# Design review: a minibinder against the immunity protein Imm1

The starting design was a helical minibinder of 87 residues, modelled with its fifth and sixth helices lying against the strands and neighbouring loops of the immunity protein Imm1 from Saccharopolyspora.

Target sequence: MSDSGADVLNYGQVLLTPAMDIEEIIRGLAEHDQERQGPEAGLTWFFKHEPGEDTPTLTLGVRGTTGALMWFDATSGLVPAEGTNTEHVDYFTMDGHLMVMSPGAEVPIARVQEALREFARTRQRPTCVVWAPDPDLDGIW

Starting binder: MSEEEEEILKEVRENLEEGKFPAEEFFEFLERIKGQGEEFLEELFRELFERFESYPDSPVSIKNIKKYMPELYEIAARVYKEIREER

Structure prediction before any mutation:
């Protein structure tokens, strides 16, 4: 996240390290969102502290004043309990890969930023979000 | 497995291993093969989920399938559940 280094936000996965400045990351999300012109779809990343399929993952998206949150780990697939979207919504990684967000995933962008700050600090599922089962994973997880 | 089914699986592996399988191409592929038999589709989804869901930025996602190829969702979800139960 230096001005001369590789941009960690160029791909969908972001592996958080202690050296990373979370406020610089949050600023970067907003900058990429503003630079993205055209369709109504948002941009998404999935944040982890450890690589792997079942490791705790905060998936988030940004779409102007709205964003999205989903949580995954070995035993859970969750969305915000009070998320606002009733339909599936398309988000894309910076390199163009589709990541469909479940109904209930969309929340105000400030909540997305708060959740990311907490996840970066605690390595745990953010408590600033009330979570509910992801409706797309009912009967699967 | 027939020769056609083997060629289909080879194509999928090559695209996914290159890391360049945009969602549109992935769904065009699924559209081409959705008429195959249930046994083949189960084997296909098992390979997709076991090998390729964990790739960064992979289009292989139960949610993507639910939205864009819902006619395959029941088979895909059943296979996904089986894989999760084996872990």
């Amino acid at each position: 996240m230096s001005d001369s280094g590789a941009d960690v936000l160029n791909y969908g996965q972001v592996l958080l390290t202690p050296a990373m400045d979370i406020e610089e990351i949050i600023r970067g999300l907003a900058e990429h969102d503003q630079e993205r012109q055209g369709p109504e779809a948002g941009l998404t990343w999935f944040f982890k502290h450890e690589p792997g399929e079942d490791t705790p993952t905060l998936t988030l998206g940004v779409r102007g004043t709205t964003g999205a949150l989903m949580w995954f780990d070995a035993t859970s697939g969750l969305v915000p309990a009070e998320g606002t979207n009733t339909e599936h919504v398309d988000y894309f990684t910076m390199d163009g890969h589709l990541m469909v967000m479940s109904p209930g995933a969309e929340v105000p962008i400030a909540r997305v930023q708060e959740a990311l700050r907490e996840f970066a600090r605690t390595r745990q599922r953010p408590t600033c979000v009330v979570w509910a089962p992801d409706p797309d994973l009912d009967g699967i997880w | 497995m027939s020769e056609e089914e083997e060629e289909i699986l080879k194509e999928v592996r090559e695209n996914l291993e290159e890391g360049k399988f945009p969602a549109e191409e992935f769904f065009e592929f699924l559209e081409r093969i959705k008429g195959q038999g249930e046994e083949f589709l189960e084997e296909l989804f098992r390979e997709l989920f076991e090998r390729f869901e964990s790739y960064p930025d992979s289009p292989v996602s139960i949610k993507n399938i639910k939205k864009y190829m819902p006619e395959l969702y029941e088979i895909a979800a059943r296979v996904y559940k089986e894989i999760r139960e084996e872990r």

On binder helix 5, N64 hydrogen-bonded to the backbone of target L98 and V100, while K67 and Y68 engaged target D90. Binder K63 and K66 formed salt bridges with target D134 and D136, respectively. Further along the binder, Y80 rested on target I140 and W141, and R84 and R87 paired with target D54.

All structures were predicted, and each outcome came from comparing computed interface scores, not from measurement. Each mutant was judged against the parent, meaning the best design at that point. Residues belong to the binder unless marked as the target's.

## Helices 5 and 6 at the acidic loops

The first mutant combined E53N, R84S and R87F, and it scored far below the parent. It could not be placed reliably on the target, so its contacts were unknown. E53N removed a negative charge that had been close to target E53, but the other substitutions took away the arginines paired with target D54. That loss may have outweighed any relief of repulsion.

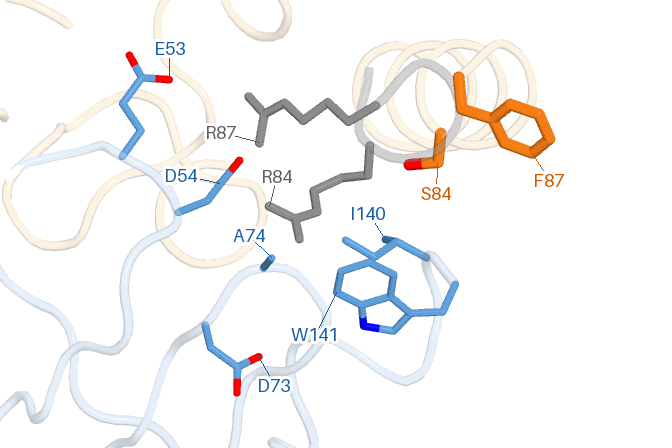
R84S and R87F near target D54, A74 and W141, with old side chains in gray, new ones in orange and target residues in blue. These views use one predicted model apiece and draw its polar contacts as dashes; the text goes by what most predictions agree on, which may be fewer bonds.

With G19M, A23M, I62L and Y80E, computed binding stayed about level, and the parent was kept. M19 found no lasting partner, M23 reached target L98, and L62 settled against target L137, which isoleucine had only grazed. E80 lay against target I140 and W141 as tyrosine had, suggesting that this contact did not strictly require a ring.

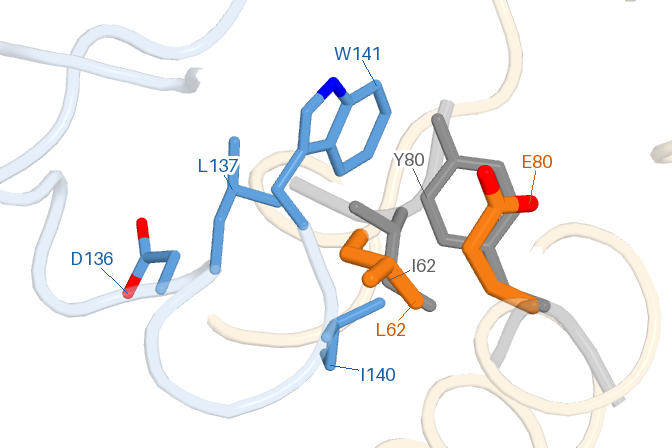
Y80E and I62L beside target D136, L137, I140 and W141.

A23Y, S58N and I62L together had a negative predicted effect, and no dependable binding position emerged. In the parent, A23 had no steady contact, S58 skimmed target M99, and I62 lightly met target L137 and I140. Since I62L had also appeared in the neutral mutant, the bulky Y23 or the new N58 seemed the likelier cause.

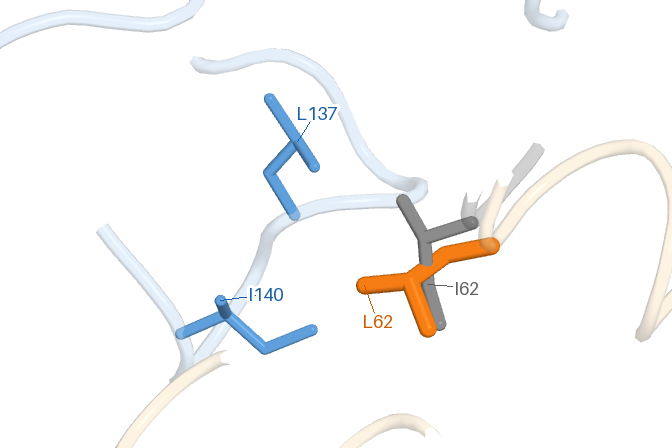
I62L near target L137 and I140, with the mutant laid onto the parent's pose.

The mutant carrying F27I, K66N, K81R and R84M was inferior by the score, and its placement was uncertain. F27 and K81 had made only marginal contact, whereas K66 and R84 had formed salt bridges with target D136 and D54. Neutral side chains cannot supply those charge pairs, which offered a plausible explanation.

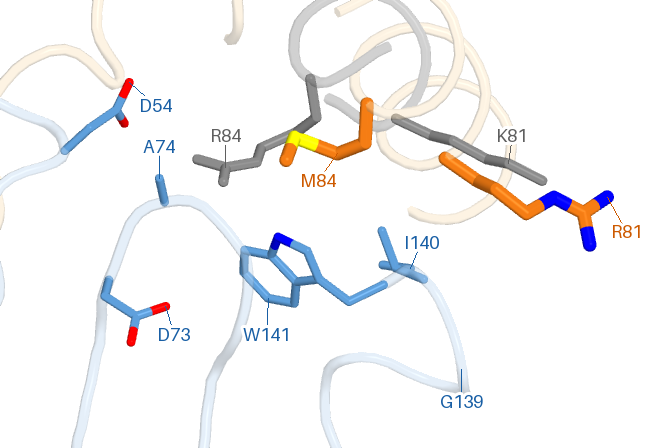
R84M and K81R with target D54, A74, I140 and W141.

Pairing K63R with K66Y sent computed binding sharply down and left no trustworthy model of the complex. K63 had lain against target M70, V100 and D136 while bonding to target S102 and D134. Arginine preserved the charge but had a broader tip, and tyrosine at 66 could not form the salt bridge to target D136. Either could have been responsible.

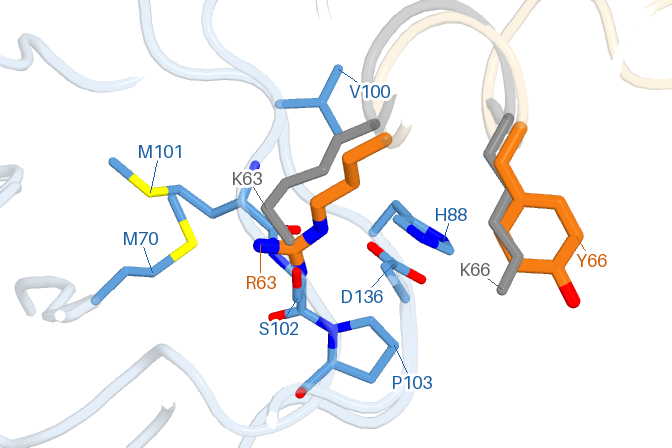
K63R and K66Y overlaid on the parent's pose, near target M70, V100, S102 and D136.

P56M, D57L and K66F were expected to hurt as a set. Neither M56 nor L57 held a steady contact, so the hydrogen bond from D57 to the backbone of target G12 went unreplaced. F66 leaned on target H88 instead of pairing with target D136. K63 picked up a salt bridge to that aspartate, apparently without making up the difference.

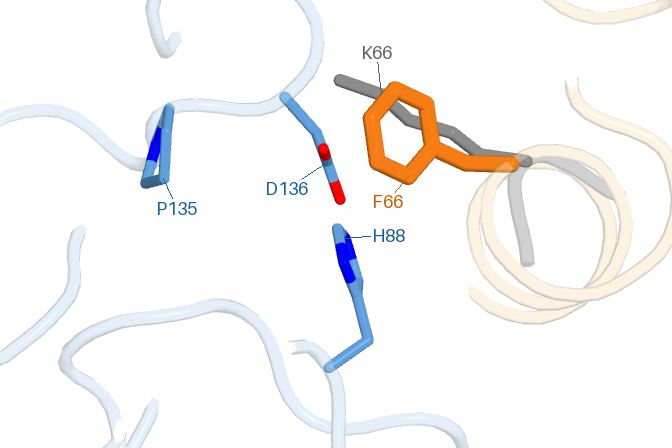
K66F beside target H88, P135 and D136.

## Helix 5 and the hydrophobic patch

Next came G19F, P56L, P59E and K63V, which scored above the parent and were all carried forward. L56 packed against target F46 and F72, where proline had hardly reached the surface. E59, despite its charge, made new contact with target F72, L137 and W141. V63 gave up lysine's polar bonds and sat against target V100, D136 and L137, while F19 had no stable contact. Better coverage of this largely hydrophobic patch probably contributed, and removing prolines may have regularized helix 5, but no substitution was tested alone.

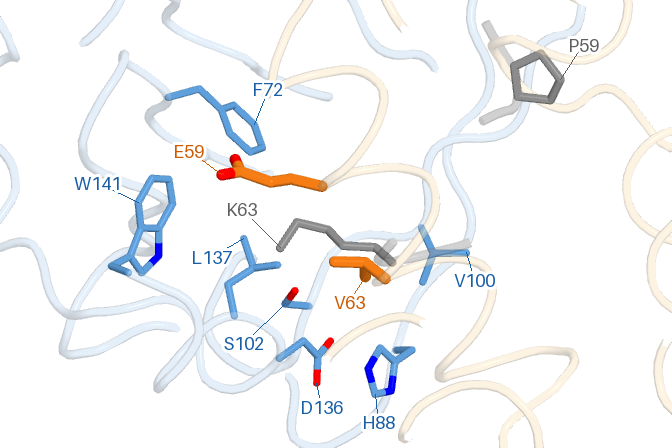
K63V and P59E among target F72, V100, D136, L137 and W141.

Adding E53T and Y55M raised computed binding again, giving a new parent. Binder E53 had pressed against the like-charged target E53, which the small, neutral threonine only brushed. M55 retained tyrosine's contacts with target D54 and A74 and also reached target W141. Reduced repulsion and the fit of a flexible nonpolar side chain were both reasonable explanations.

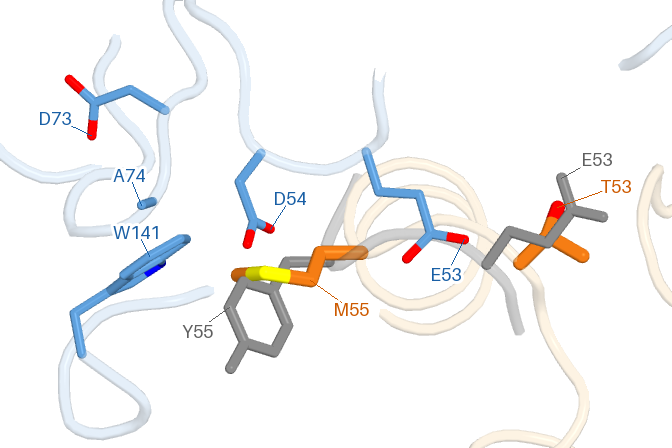
Y55M and E53T near target E53, D54, A74 and W141.

For E59R, V63L, Y68K and K81L, the predicted effect was strongly negative. The binder shifted, and R59 paired with target D54, leaving target F72 and L137. L63 touched those residues but lacked valine's contacts with target V100 and D136. K68 formed a salt bridge with target D90 yet also lost target V100, while L81 stayed on target I140. The new charge pairs seemed a poor exchange for the earlier packing.

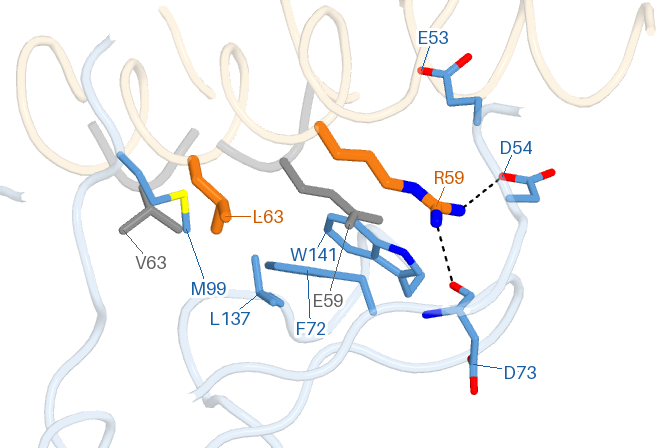
V63L and E59R with target D54, F72, L137 and W141.

A mutant with M55K, E59Y, V60W and K67H was far inferior by the score. Y59 added hydrogen bonds to target S102 and D134, and W60 spread from target M99 onto M70, F72 and V100. However, K55 no longer packed against target D54, and H67 lost the salt bridge to target D90. Those losses, or crowding by the larger rings, may have outweighed the added contacts.

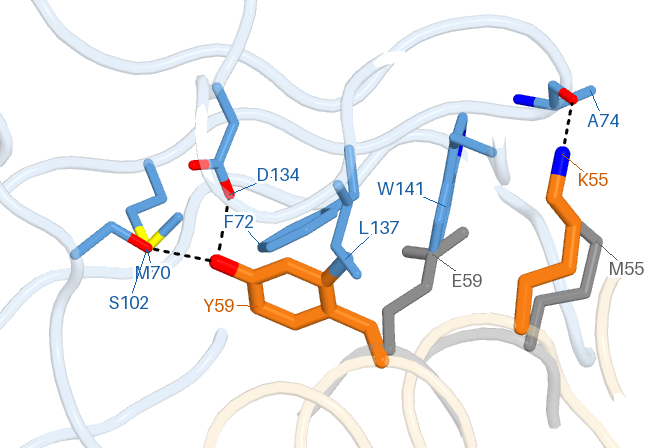
E59Y and M55K near target F72, A74, S102, D134 and W141.

## Helix 6 and the supporting scaffold

L9I and L72I, in helices 1 and 6, lowered computed binding. Neither position had steady target contact before or after. Elsewhere, L56 gained target T57, but F21 lost target H97, M55 lost target A74 and E59 lost target L137. Isoleucine branches closer to the backbone than leucine, so altered packing within the binder may have carried through to the interface.

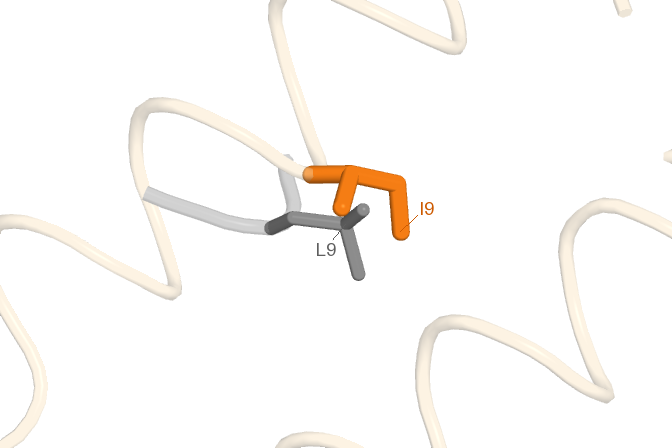
L9I, with no target residue close enough to be drawn.

The combination of Y73K and R84W scored well below the parent, a large drop that came with no reliable docking position. Y73 had hydrogen-bonded to the backbone of target D136, and R84 to that of target A74 while resting on target W141. Both replacements could donate hydrogen bonds, but their different shapes may not have suited these sites.

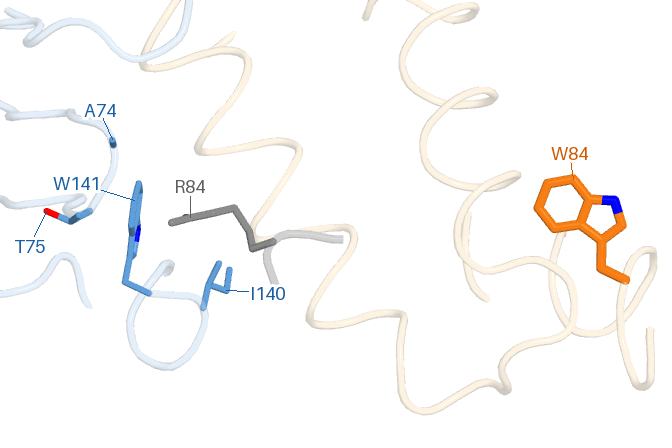
R84W superimposed on the parent's pose, beside target A74, T75, I140 and W141.

E11F, E25I and I83V had a positive predicted effect and entered the parent. None of these positions held a steady target contact in either form. Nearby, P22 came against target H97, and A23 met target F92 and formed a backbone hydrogen bond with target G96, while E59 lost target F72. The benefit appeared indirect, and the contacts did not reveal which substitution produced it.

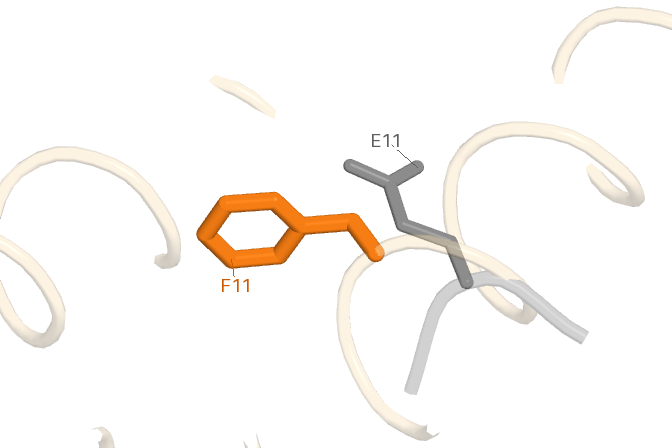
E11F, with no target residue within drawing range.

With L30P and F52S, the mutant was superior by the score and became the parent. Again, neither the old nor the new residues engaged the target. F21 gained packing against target F46 and L98, and E24 hydrogen-bonded to target H97, while the recent P22 and A23 contacts disappeared. Proline usually disrupts a helix, so a rearrangement around helix 3 was conceivable, though unproven.

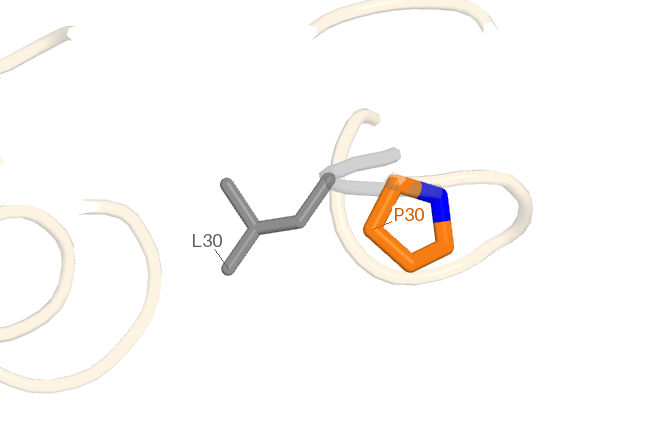
L30P, with no target residue near enough to show.

## The binding face and its flanks

Computed binding fell steeply with M55W, E59V, V63T and K67N. W55 added contacts with target D73 and W141, and V59 touched target F72, L137 and W141, as E59 did in this parent. T63 traded packing against target V100 for a hydrogen bond to its backbone. N67 remained against target H88 and V100 but lost the bond to the H88 backbone and the salt bridge to target D90. The missing charge and the added polarity at 63 were both possible causes.

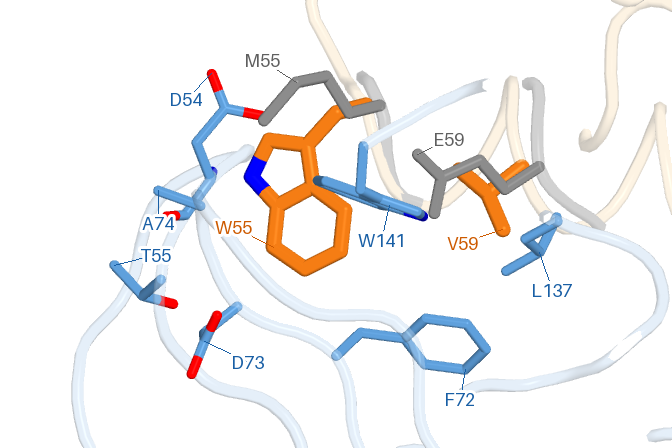
M55W and E59V among target D54, F72, D73, L137 and W141.

K67L, Y73W and Y80W were together expected to hurt greatly. L67 kept lysine's packing but lost its polar bonds to target H88 and D90. W73 exchanged the hydrogen bond to the backbone of target D136 for contact with target I140, and W80 found no partner beyond that same isoleucine. As with histidine and asparagine at 67, retained packing seemed insufficient without the charge.

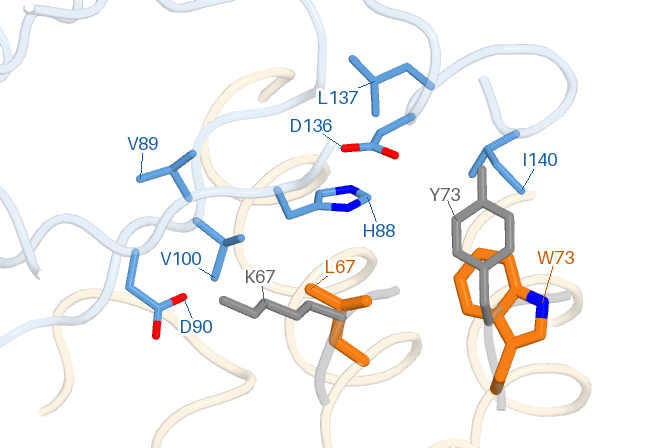
K67L and Y73W near target H88, D90, V100, D136 and I140.

The double substitution V60M and V63M scored far below the parent. M60 kept target M99 and added target F46, while M63 moved off target V100 and L137 onto target M70, F72 and M99. Meanwhile, T53 lost a hydrogen bond to target E53, and M55 lost target F72. Longer side chains probably crowded a closely fitting part of the interface.

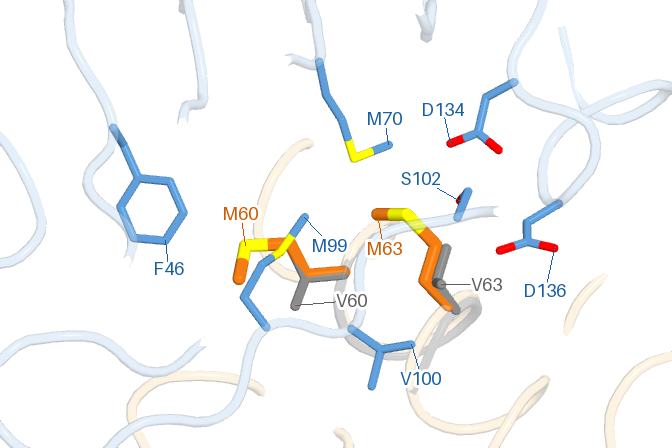
V63M and V60M with target F46, M70, M99, V100 and D136.

E24Q with K81R was inferior by the score. Q24 preserved the hydrogen bond and packing with target H97, and R81 lay on target I140 just as lysine had. The visible loss was elsewhere, between M55 and target F72, so the local contacts did not explain the result.

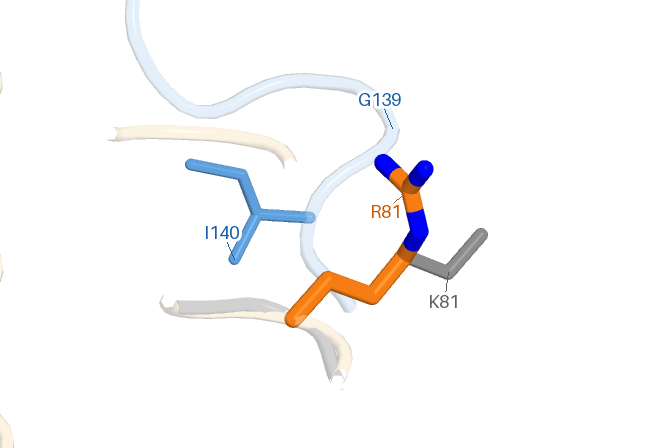
K81R beside target G139 and I140.

## The interface as a whole

The best design was the parent established by L30P and F52S, and it scored far above the start. It carried E11F, G19F, E25I, L30P, F52S, E53T, Y55M, P56L, P59E, K63V and I83V, and its interface was predicted with confidence.

Final binder: MSEEEEEILKFVRENLEEFKFPAEIFFEFPERIKGQGEEFLEELFRELFERSTSMLDSEVSIVNIKKYMPELYEIAARVYKEVREER

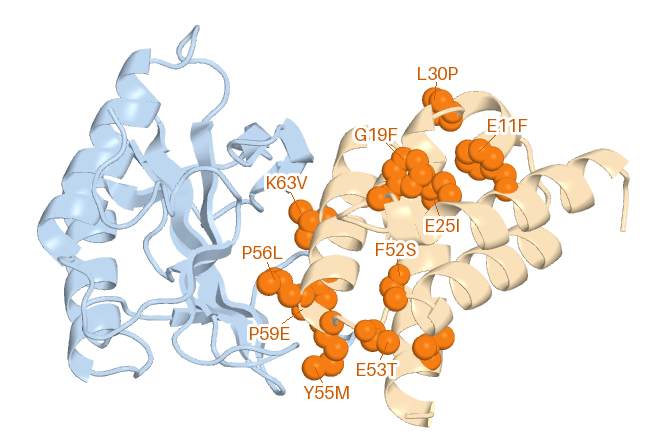
The final complex, with the target in pale blue, the binder in pale orange and side chains that differ from the start as orange spheres.

The predictions favored a helix 5 fitted closely to the target's hydrophobic surface around F46, F72, M99, V100 and L137. That meant medium-sized nonpolar side chains at 55 and 56, glutamate at 59, and compact valines at 60 and 63. A small neutral residue at 53 suited the acidic neighbourhood of target E53. On the flanks, F21 and E24 met target H97, while A77, Y80 and K81 gathered around target I140.

They also favored keeping the surrounding polar anchors: N64 on the backbone of target L98 and V100, positive K67 and hydrogen-bonding Y68 at target D90, and K66 and Y73 at target D136. R84 remained too, finally resting on target W141. N64 was never varied, but every mutant that replaced 66, 67, 68, 73 or 84 scored lower. Because substitutions always came in groups, these preferences were inferences, and changes away from the interface moved the score in both directions. Overall, the predictions argued against enlarging 60 or 63, removing the charge at 66 or 67, and trading an established polar bond for extra bulk.